Target, LmbU from Actinomycetes: MAYAQWERAGRKLAHISSSSTWCLGDWLVYGEKSYADRYRVAVEAVGLDYQTLRNYAWVCRRFVPERRRRELSFQHHAEVASLGDAEQDRWLDLATEHQWSRNKLRERVRGHRARPVTRGSDRELVPGVRARAEQMQRWALAAARSEASLVEWASRTLDQAAEMALAQPNRLAEEPEAQPAAE

Starting design, a 72-residue minibinder: SDDEEFARMTLEQLQEKLKSLRKKLIKMEANLIEMAANPDVSDEKFLRYAKAFAKAEKRSFKVYKEIARRLQ

Folding the sequences together gives this model.
């Protein structure tokens, strides 16, 4: 494709809706391969921030069209783009199955990779909390399915439950179990 | 309507439909870029094709939702 035709295409693609994010990324990937340093002038002419367009291109390079889940947003893919292909596929399949928002996917991915926060100023989560053997087994299985350690999974789950509880202060019929009783 | 059409299909038919729609969307995206670059393609024709692409994306999403509903 001639440079002038490619530049014109970029301007037209920038005028269509959010579905153009993949198109703009693919357009930039093509331009980087085809036009050496000349593509920078055309990128500025598109009227979008250069860092934004480079991010689109980077995600597009990570996901060939056949691997893109059209049911999920571009931003879902961006959240896992740095991971290996197998890990990307596992996370995107989970997000698809559970219909996670992009923020939920981000939370799960970051929680799975988080280091234990047991050094420095951190404290033990909740002193005196006890669980029956069957509860511990269920929690361990749930953590494993989320690809997290038990400690990471428990901390995130409690934080999410607290956020939900604080978001619904006037609910007369409360969720039955915000906190399990230890025995 | 799309919802009525998909509700009448079997799970296997829906899965094949989703696969077909995904392949169609890949081709339409490539065509959209090519049309944007072609000086012989009017802005009106380009925008109509962009609308057709968006409609196909919505259809693909509806098929996915119906599959997900049946697999609950």
């Amino acid at each position: 494709m001639a440079y002038a035709q490619w530049e014109r295409a970029g301007r037209k693609l920038a005028h269509i809706s959010s579905s153009s994010t993949w198109c703009l990324g693919d357009w930039l990937v093509y331009g980087e391969k085809s036009y050496a340093d000349r593509y920078r002038v055309a990128v500025e002419a598109v009227g979008l921030d250069y860092q934004t367009l480079r991010n689109y291109a980077w995600v597009c390079r990570r996901f060939v069209p056949e691997r893109r889940r059209r049911e999920l947003s571009f931003q879902h893919h961006a959240e896992v783009a740095s991971l290996g292909d197998a890990e990307q596929d596992r996370w995107l399949d989970l997000a698809t199955e559970h219909q996670w928002s992009r923020n939920k996917l981000r939370e799960r991915v970051r929680g799975h990779r988080a280091r234990p926060v047991t050094r420095g100023s951190d404290r033990e989560l909740v002193p005196g909390v006890r669980a029956r053997a069957e509860q511990m087994q269920r929690w361990a299985l749930a953590a494993a399915r989320s690809e997290a350690s038990l400690v990471e999974w428990a901390s995130r789950t409690l934080d999410q439950a607290a956020e939900m509880a604080l978001a619904q202060p006037n609910r007369l019929a409360e969720e039955p179990e915000a906190q399990p009783a230890a025995e | 309507s799309d919802d009525e059409e998909f509700a009448r299909m079997t799970l296997e038919q829906l899965q094949e439909k989703l696969k077909s729609l995904r392949k169609k969307l890949i081709k339409m995206e490539a065509n959209l870029i090519e049309m944007a670059a072609n000086p012989d393609v009017s802005d009106e024709k380009f925008l109509r094709y962009a609308k057709a692409f968006a409609k196909a994306e919505k259809r693909s999403f509806k098929v996915y939702k119906e599959i997900a509903r049946r697999l609950q």

The site on LmbU combines helical residues, including Ala9, Lys12, Leu13, Cys23 and Thr96, with a charged loop that carries Arg68, Arg70 and Glu71. The binder faces it with helices 2 and 3. All structures and effects on binding are computed rather than measured, and each outcome reflects how a structure prediction model rates the interface.

Round 1 changes Lys65 to Arg on helix 3, and the variant comes out about level with the start in the prediction. Either side chain only grazes target Gln99, so exchanging one positive residue for another alters little. The start remains the running best.

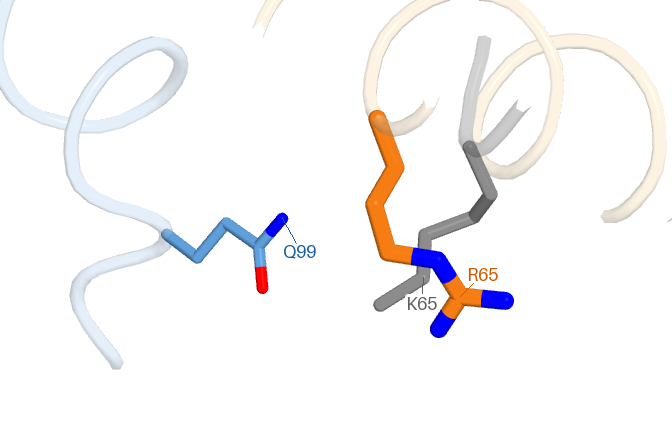
Lys65 to Arg beside target Gln99, with the old side chain in gray, the new one in orange and the target in blue. Throughout, dashed lines are the polar contacts of just the one model drawn; the text goes by what most predictions agree on, which may be fewer bonds.

Round 2 pairs Ile33 to Tyr with Ala36 to Glu on helix 2, and the result is expected to be a weaker binder. Binder Ile33 rests on target Leu13 and Cys23, and binder Ala36 on target Ala9, Lys12 and Leu13. With both enlarged, the model cannot place the binder reliably. Crowding is plausible, but the effects of the two mutations cannot be separated.

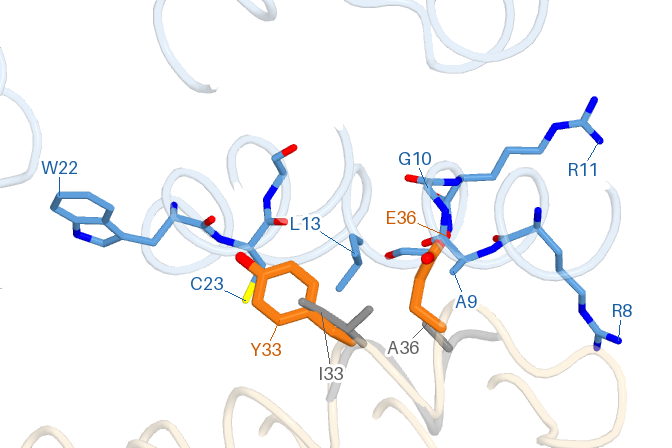
Ile33 to Tyr and Ala36 to Glu, laid onto the earlier pose near target Ala9, Lys12, Leu13 and Cys23.

In round 3, Tyr64 to Lys on helix 3 comes out behind in the prediction. The tyrosine lies against target Glu71 and Thr96 and hydrogen bonds to the Thr96 backbone, whereas the lysine variant has no dependable placement. A flexible, charged chain may be a poor substitute for the ring's packing surface.

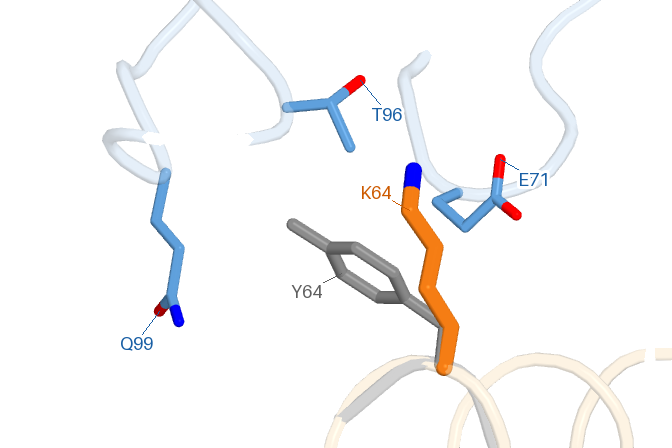
Tyr64 to Lys, laid onto the earlier pose with target Glu71, Thr96 and Gln99.

Round 4 takes Glu57 to Leu on helix 3, and a weaker binder is expected. The glutamate only skims target Ser19 and Arg70, yet with leucine the binding arrangement becomes uncertain. A negative charge near that arginine may matter more than the light contact suggests.

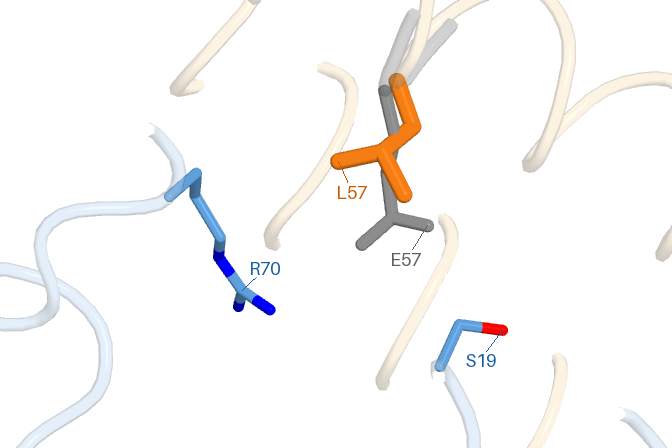
Glu57 to Leu, laid onto the earlier pose with target Ser19 and Arg70.

Ala36 to Met, alone in round 5, falls behind in the prediction. Alanine's methyl group fits against target Ala9, Lys12 and Leu13, while the methionine variant does not dock convincingly. The helices probably approach too closely here for a long side chain, even a nonpolar one.

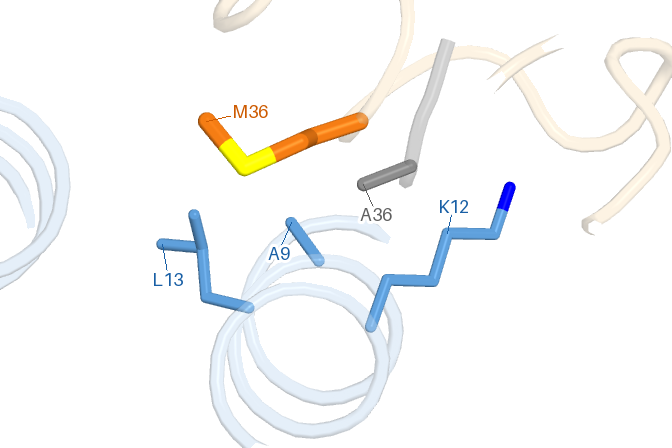
Ala36 to Met with target Ala9, Lys12 and Leu13.

Round 6 shortens Leu47 to Val on helix 3, leaving predicted binding about the same. Leucine brushes target Ile16, and valine makes no lasting contact, which suggests a peripheral position. Binder Tyr64 picks up contact with target Gln99, but the mutation is not kept.

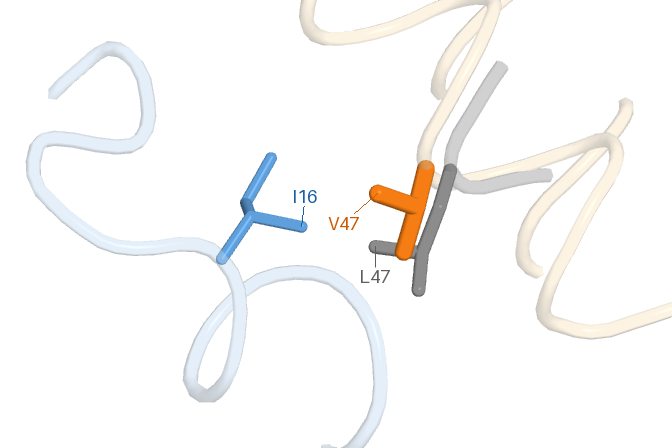
Leu47 to Val with target Ile16.

Ile33 to Val, in round 7, comes out roughly even with the running best in the prediction. Valine keeps target Cys23 but gives up Leu13. Elsewhere, binder Ala50 and Tyr64 gain packing with target Ile16 and Gln99 respectively, while binder Ala37 loses target Gln5. These shifts may offset one another, and isoleucine stays.

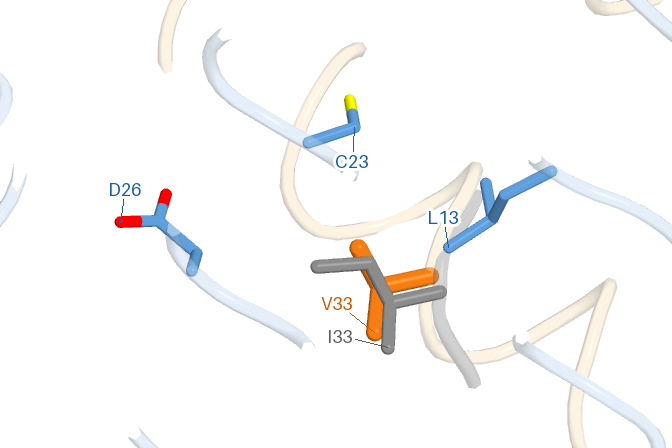
Ile33 to Val with target Leu13, Cys23 and Asp26.

Round 8 changes Ala36 to Trp, and this variant is expected to be a weaker binder. Alanine's close fit with target Ala9, Lys12 and Leu13 gives way to a complex the model cannot resolve with confidence. As with methionine, lack of room is the likely cause.

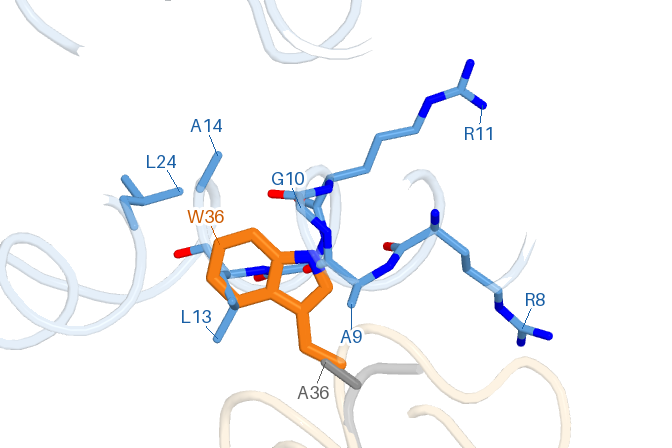
Ala36 to Trp, laid onto the earlier pose with target Arg8 through Ala14 and Leu24.

Round 9 combines Glu29 to Gln with Ala36 to Glu on helix 2 and comes out behind in the prediction. Binder Glu29 touches target Cys23 and forms salt bridges with target Arg68 and Arg70, despite the like charge of target Asp26 nearby. The variant has no reliable placement. Losing the charge at position 29, crowding position 36, or both could be responsible.

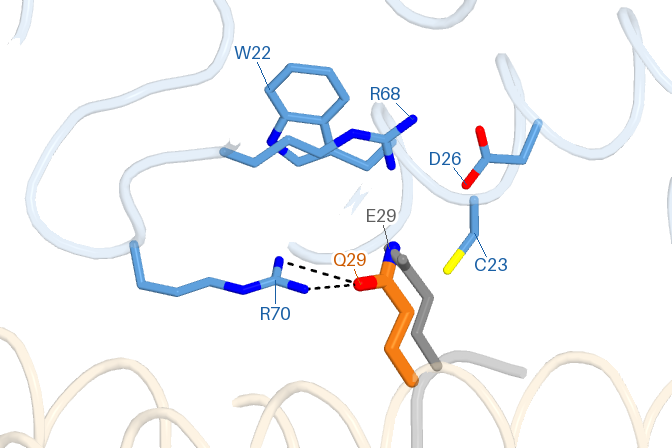
Glu29 to Gln with target Trp22, Cys23, Asp26, Arg68 and Arg70.

In round 10, Phe61 to Lys on helix 3 comes out far ahead in the prediction. Phenylalanine hardly reaches target Glu71, whereas lysine lies against it. A positive side chain plausibly suits this acidic neighbour, although no salt bridge is assigned. Binder Glu29 also gains a hydrogen bond to the backbone of target Cys23, and binder Ala50 meets target Ile16, though binder Arg22 now sits near the like charge of target Arg69. This variant replaces the start as the running best.

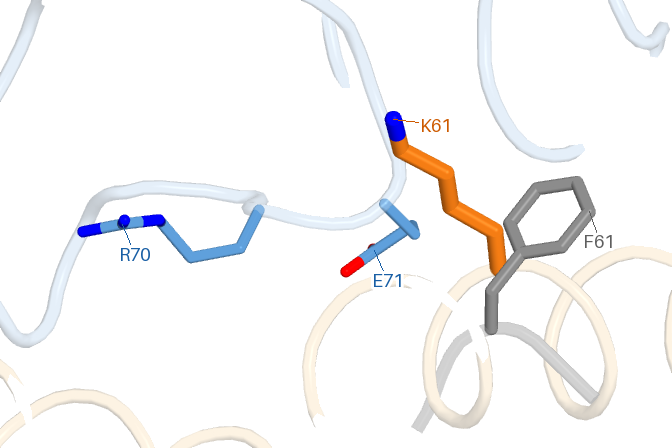
Phe61 to Lys with target Arg70 and Glu71.

Round 11 adds Ala37 to Gly on helix 2 and Tyr64 to Met on helix 3, and the result is expected to be a stronger binder. Alanine rests on target Met1 and Gln5, while glycine only grazes target Gln5, Arg8 and Ala9. Methionine keeps target Glu71 and Thr96, but drops tyrosine's contacts with target Leu72 and Gln99 and its hydrogen bond to Thr96. Binder Glu29 loses its hydrogen bond too. The contacts do not explain the gain, and neither mutation can be credited alone. Both carry forward.

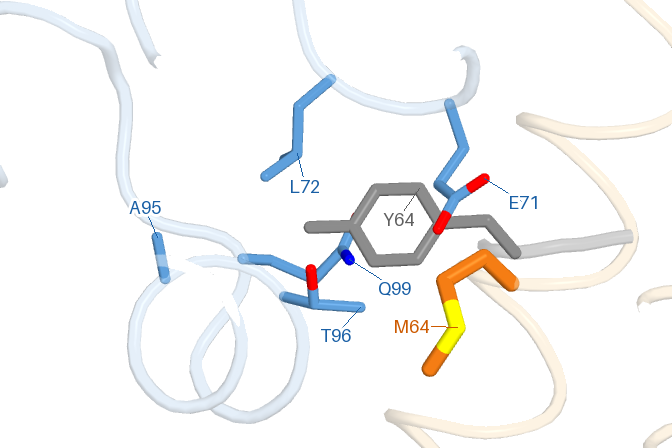
Tyr64 to Met with target Glu71, Leu72, Ala95, Thr96 and Gln99.

Ala68 to Leu on helix 3, in round 12, makes little difference to the prediction. Leucine adds target Thr96 to alanine's contact with target Gln99, and binder Ser60 gains a hydrogen bond to target Glu71. The extra contacts bring no clear advantage, so the running best stands.

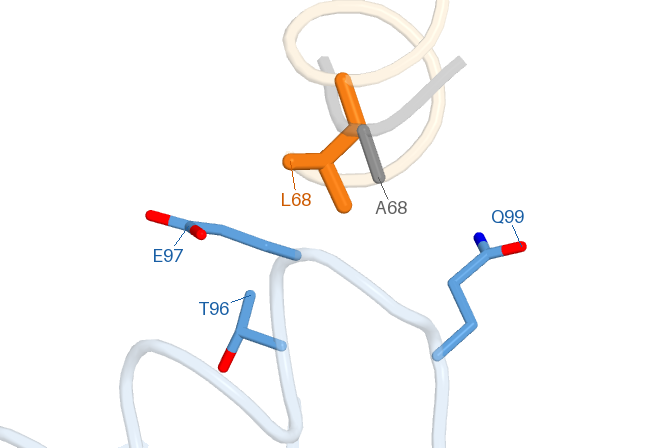
Ala68 to Leu with target Thr96, Glu97 and Gln99.

Round 13 changes Phe53 to Met on helix 3 and comes out ahead in the prediction. The ring presses on target Ser19, while methionine lightly touches target Ser19, Cys23 and Arg70. A flexible chain may settle more easily here, though such faint contacts leave the reason uncertain. Met53 joins the running best.

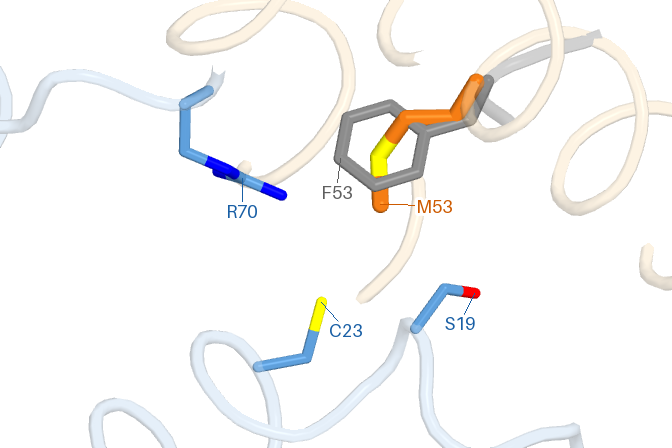
Phe53 to Met with target Ser19, Cys23 and Arg70.

With Ser60 to Ala on helix 3, the round 14 variant is expected to bind about as well as the running best. Serine skims target Arg70 and Glu71, and alanine sits against Glu71, so the hydroxyl appears dispensable. The backbone of binder Gly37 also gains a hydrogen bond to target Arg8. The mutation is not carried forward.

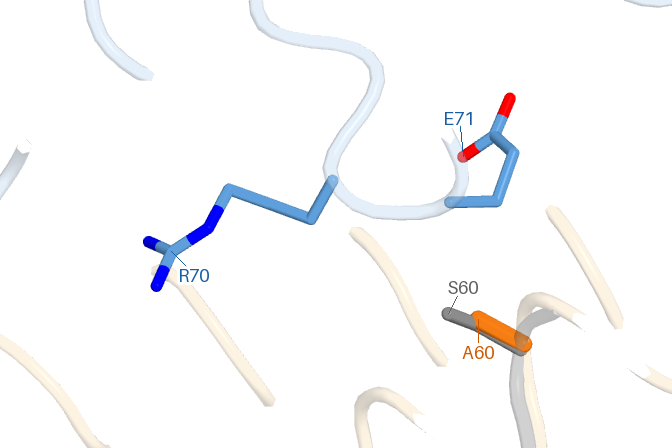
Ser60 to Ala with target Arg70 and Glu71.

Round 15 swaps Lys61 to Arg, and the prediction is essentially a tie. Both residues lie against target Glu71, consistent with a preference for a long, positive side chain of either kind. Lysine stays.

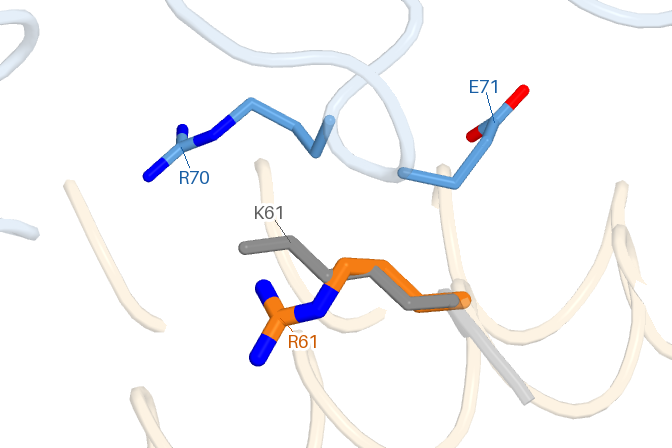
Lys61 to Arg with target Arg70 and Glu71.

Met64 to Lys, in round 16, is expected to give a far weaker binder. Methionine in the running best contacts target Glu71, Leu72 and Thr96. Lysine keeps Glu71 and Thr96 but loses Leu72, and binder Pro39 loses its packing with target Arg8. Together with round 3, this suggests that the spot prefers a largely nonpolar side chain despite the nearby glutamate.

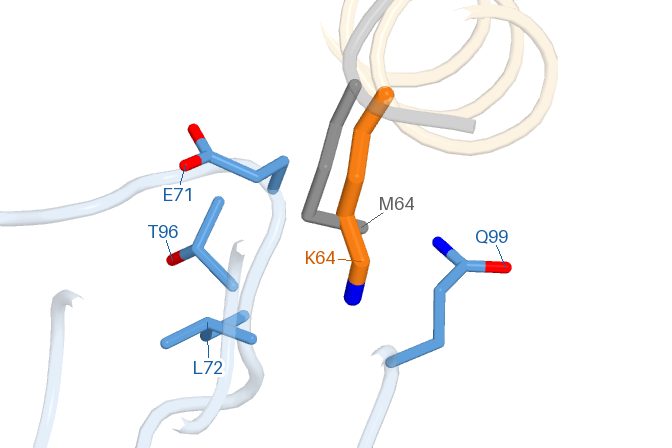
Met64 to Lys with target Glu71, Leu72, Thr96 and Gln99.

Round 17 changes Leu25 to Gln on helix 2 and comes out behind in the prediction. Both side chains rest against target Arg70, but the salt bridge from binder Glu57 to that arginine disappears. Leucine may hold the arginine's hydrocarbon stem in place better than a polar amide does, and it is retained.

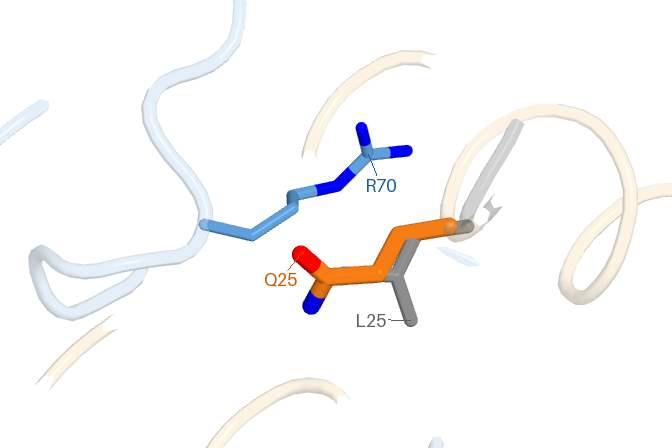
Leu25 to Gln with target Arg70.

The best design overall carries Ala37 to Gly, Phe53 to Met, Phe61 to Lys and Tyr64 to Met. It is expected to be a far stronger binder than the start, and its interface is modelled with confidence.

Final design: SDDEEFARMTLEQLQEKLKSLRKKLIKMEANLIEMAGNPDVSDEKFLRYAKAMAKAEKRSKKVMKEIARRLQ

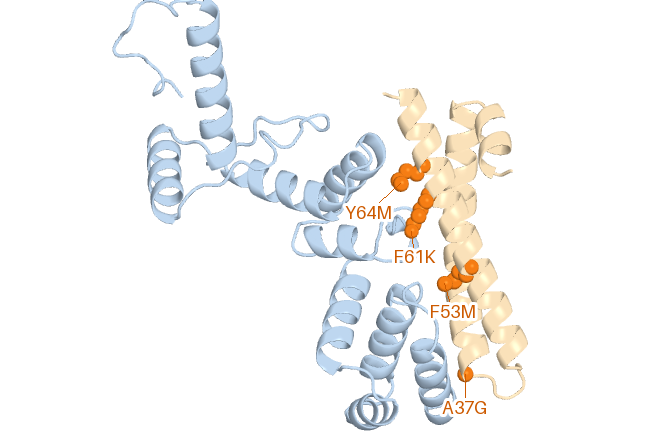
The whole final complex, with the target in pale blue, the binder in pale orange and the side chains that differ from the start as orange spheres.

Against LmbU, the predictions favor a binder that complements the charged loop. Binder Glu29 pairs with target Arg68 and Arg70, while acidic Glu57 and nonpolar Leu25 on the binder also engage Arg70. Target Glu71 is met by binder Arg22 and by lysine or arginine at position 61, where replacing phenylalanine with lysine gives the largest predicted gain. Nearby, binder position 64 favors an uncharged packing residue such as methionine against target Leu72 and Thr96, and position 53 favors methionine over phenylalanine.

At the other end of the site, the predictions favor a small alanine at binder position 36 against target Ala9, Lys12 and Leu13, and isoleucine or valine at position 33 against target Cys23. Binder Asp43 and Phe46 flank target Lys12 in the model but are untested, and binder positions 47, 60, 65 and 68 tolerate the mutations tried. The changes to avoid are bulk at 36, lysine at 64, glutamine at 25 and leucine in place of the acid at 57.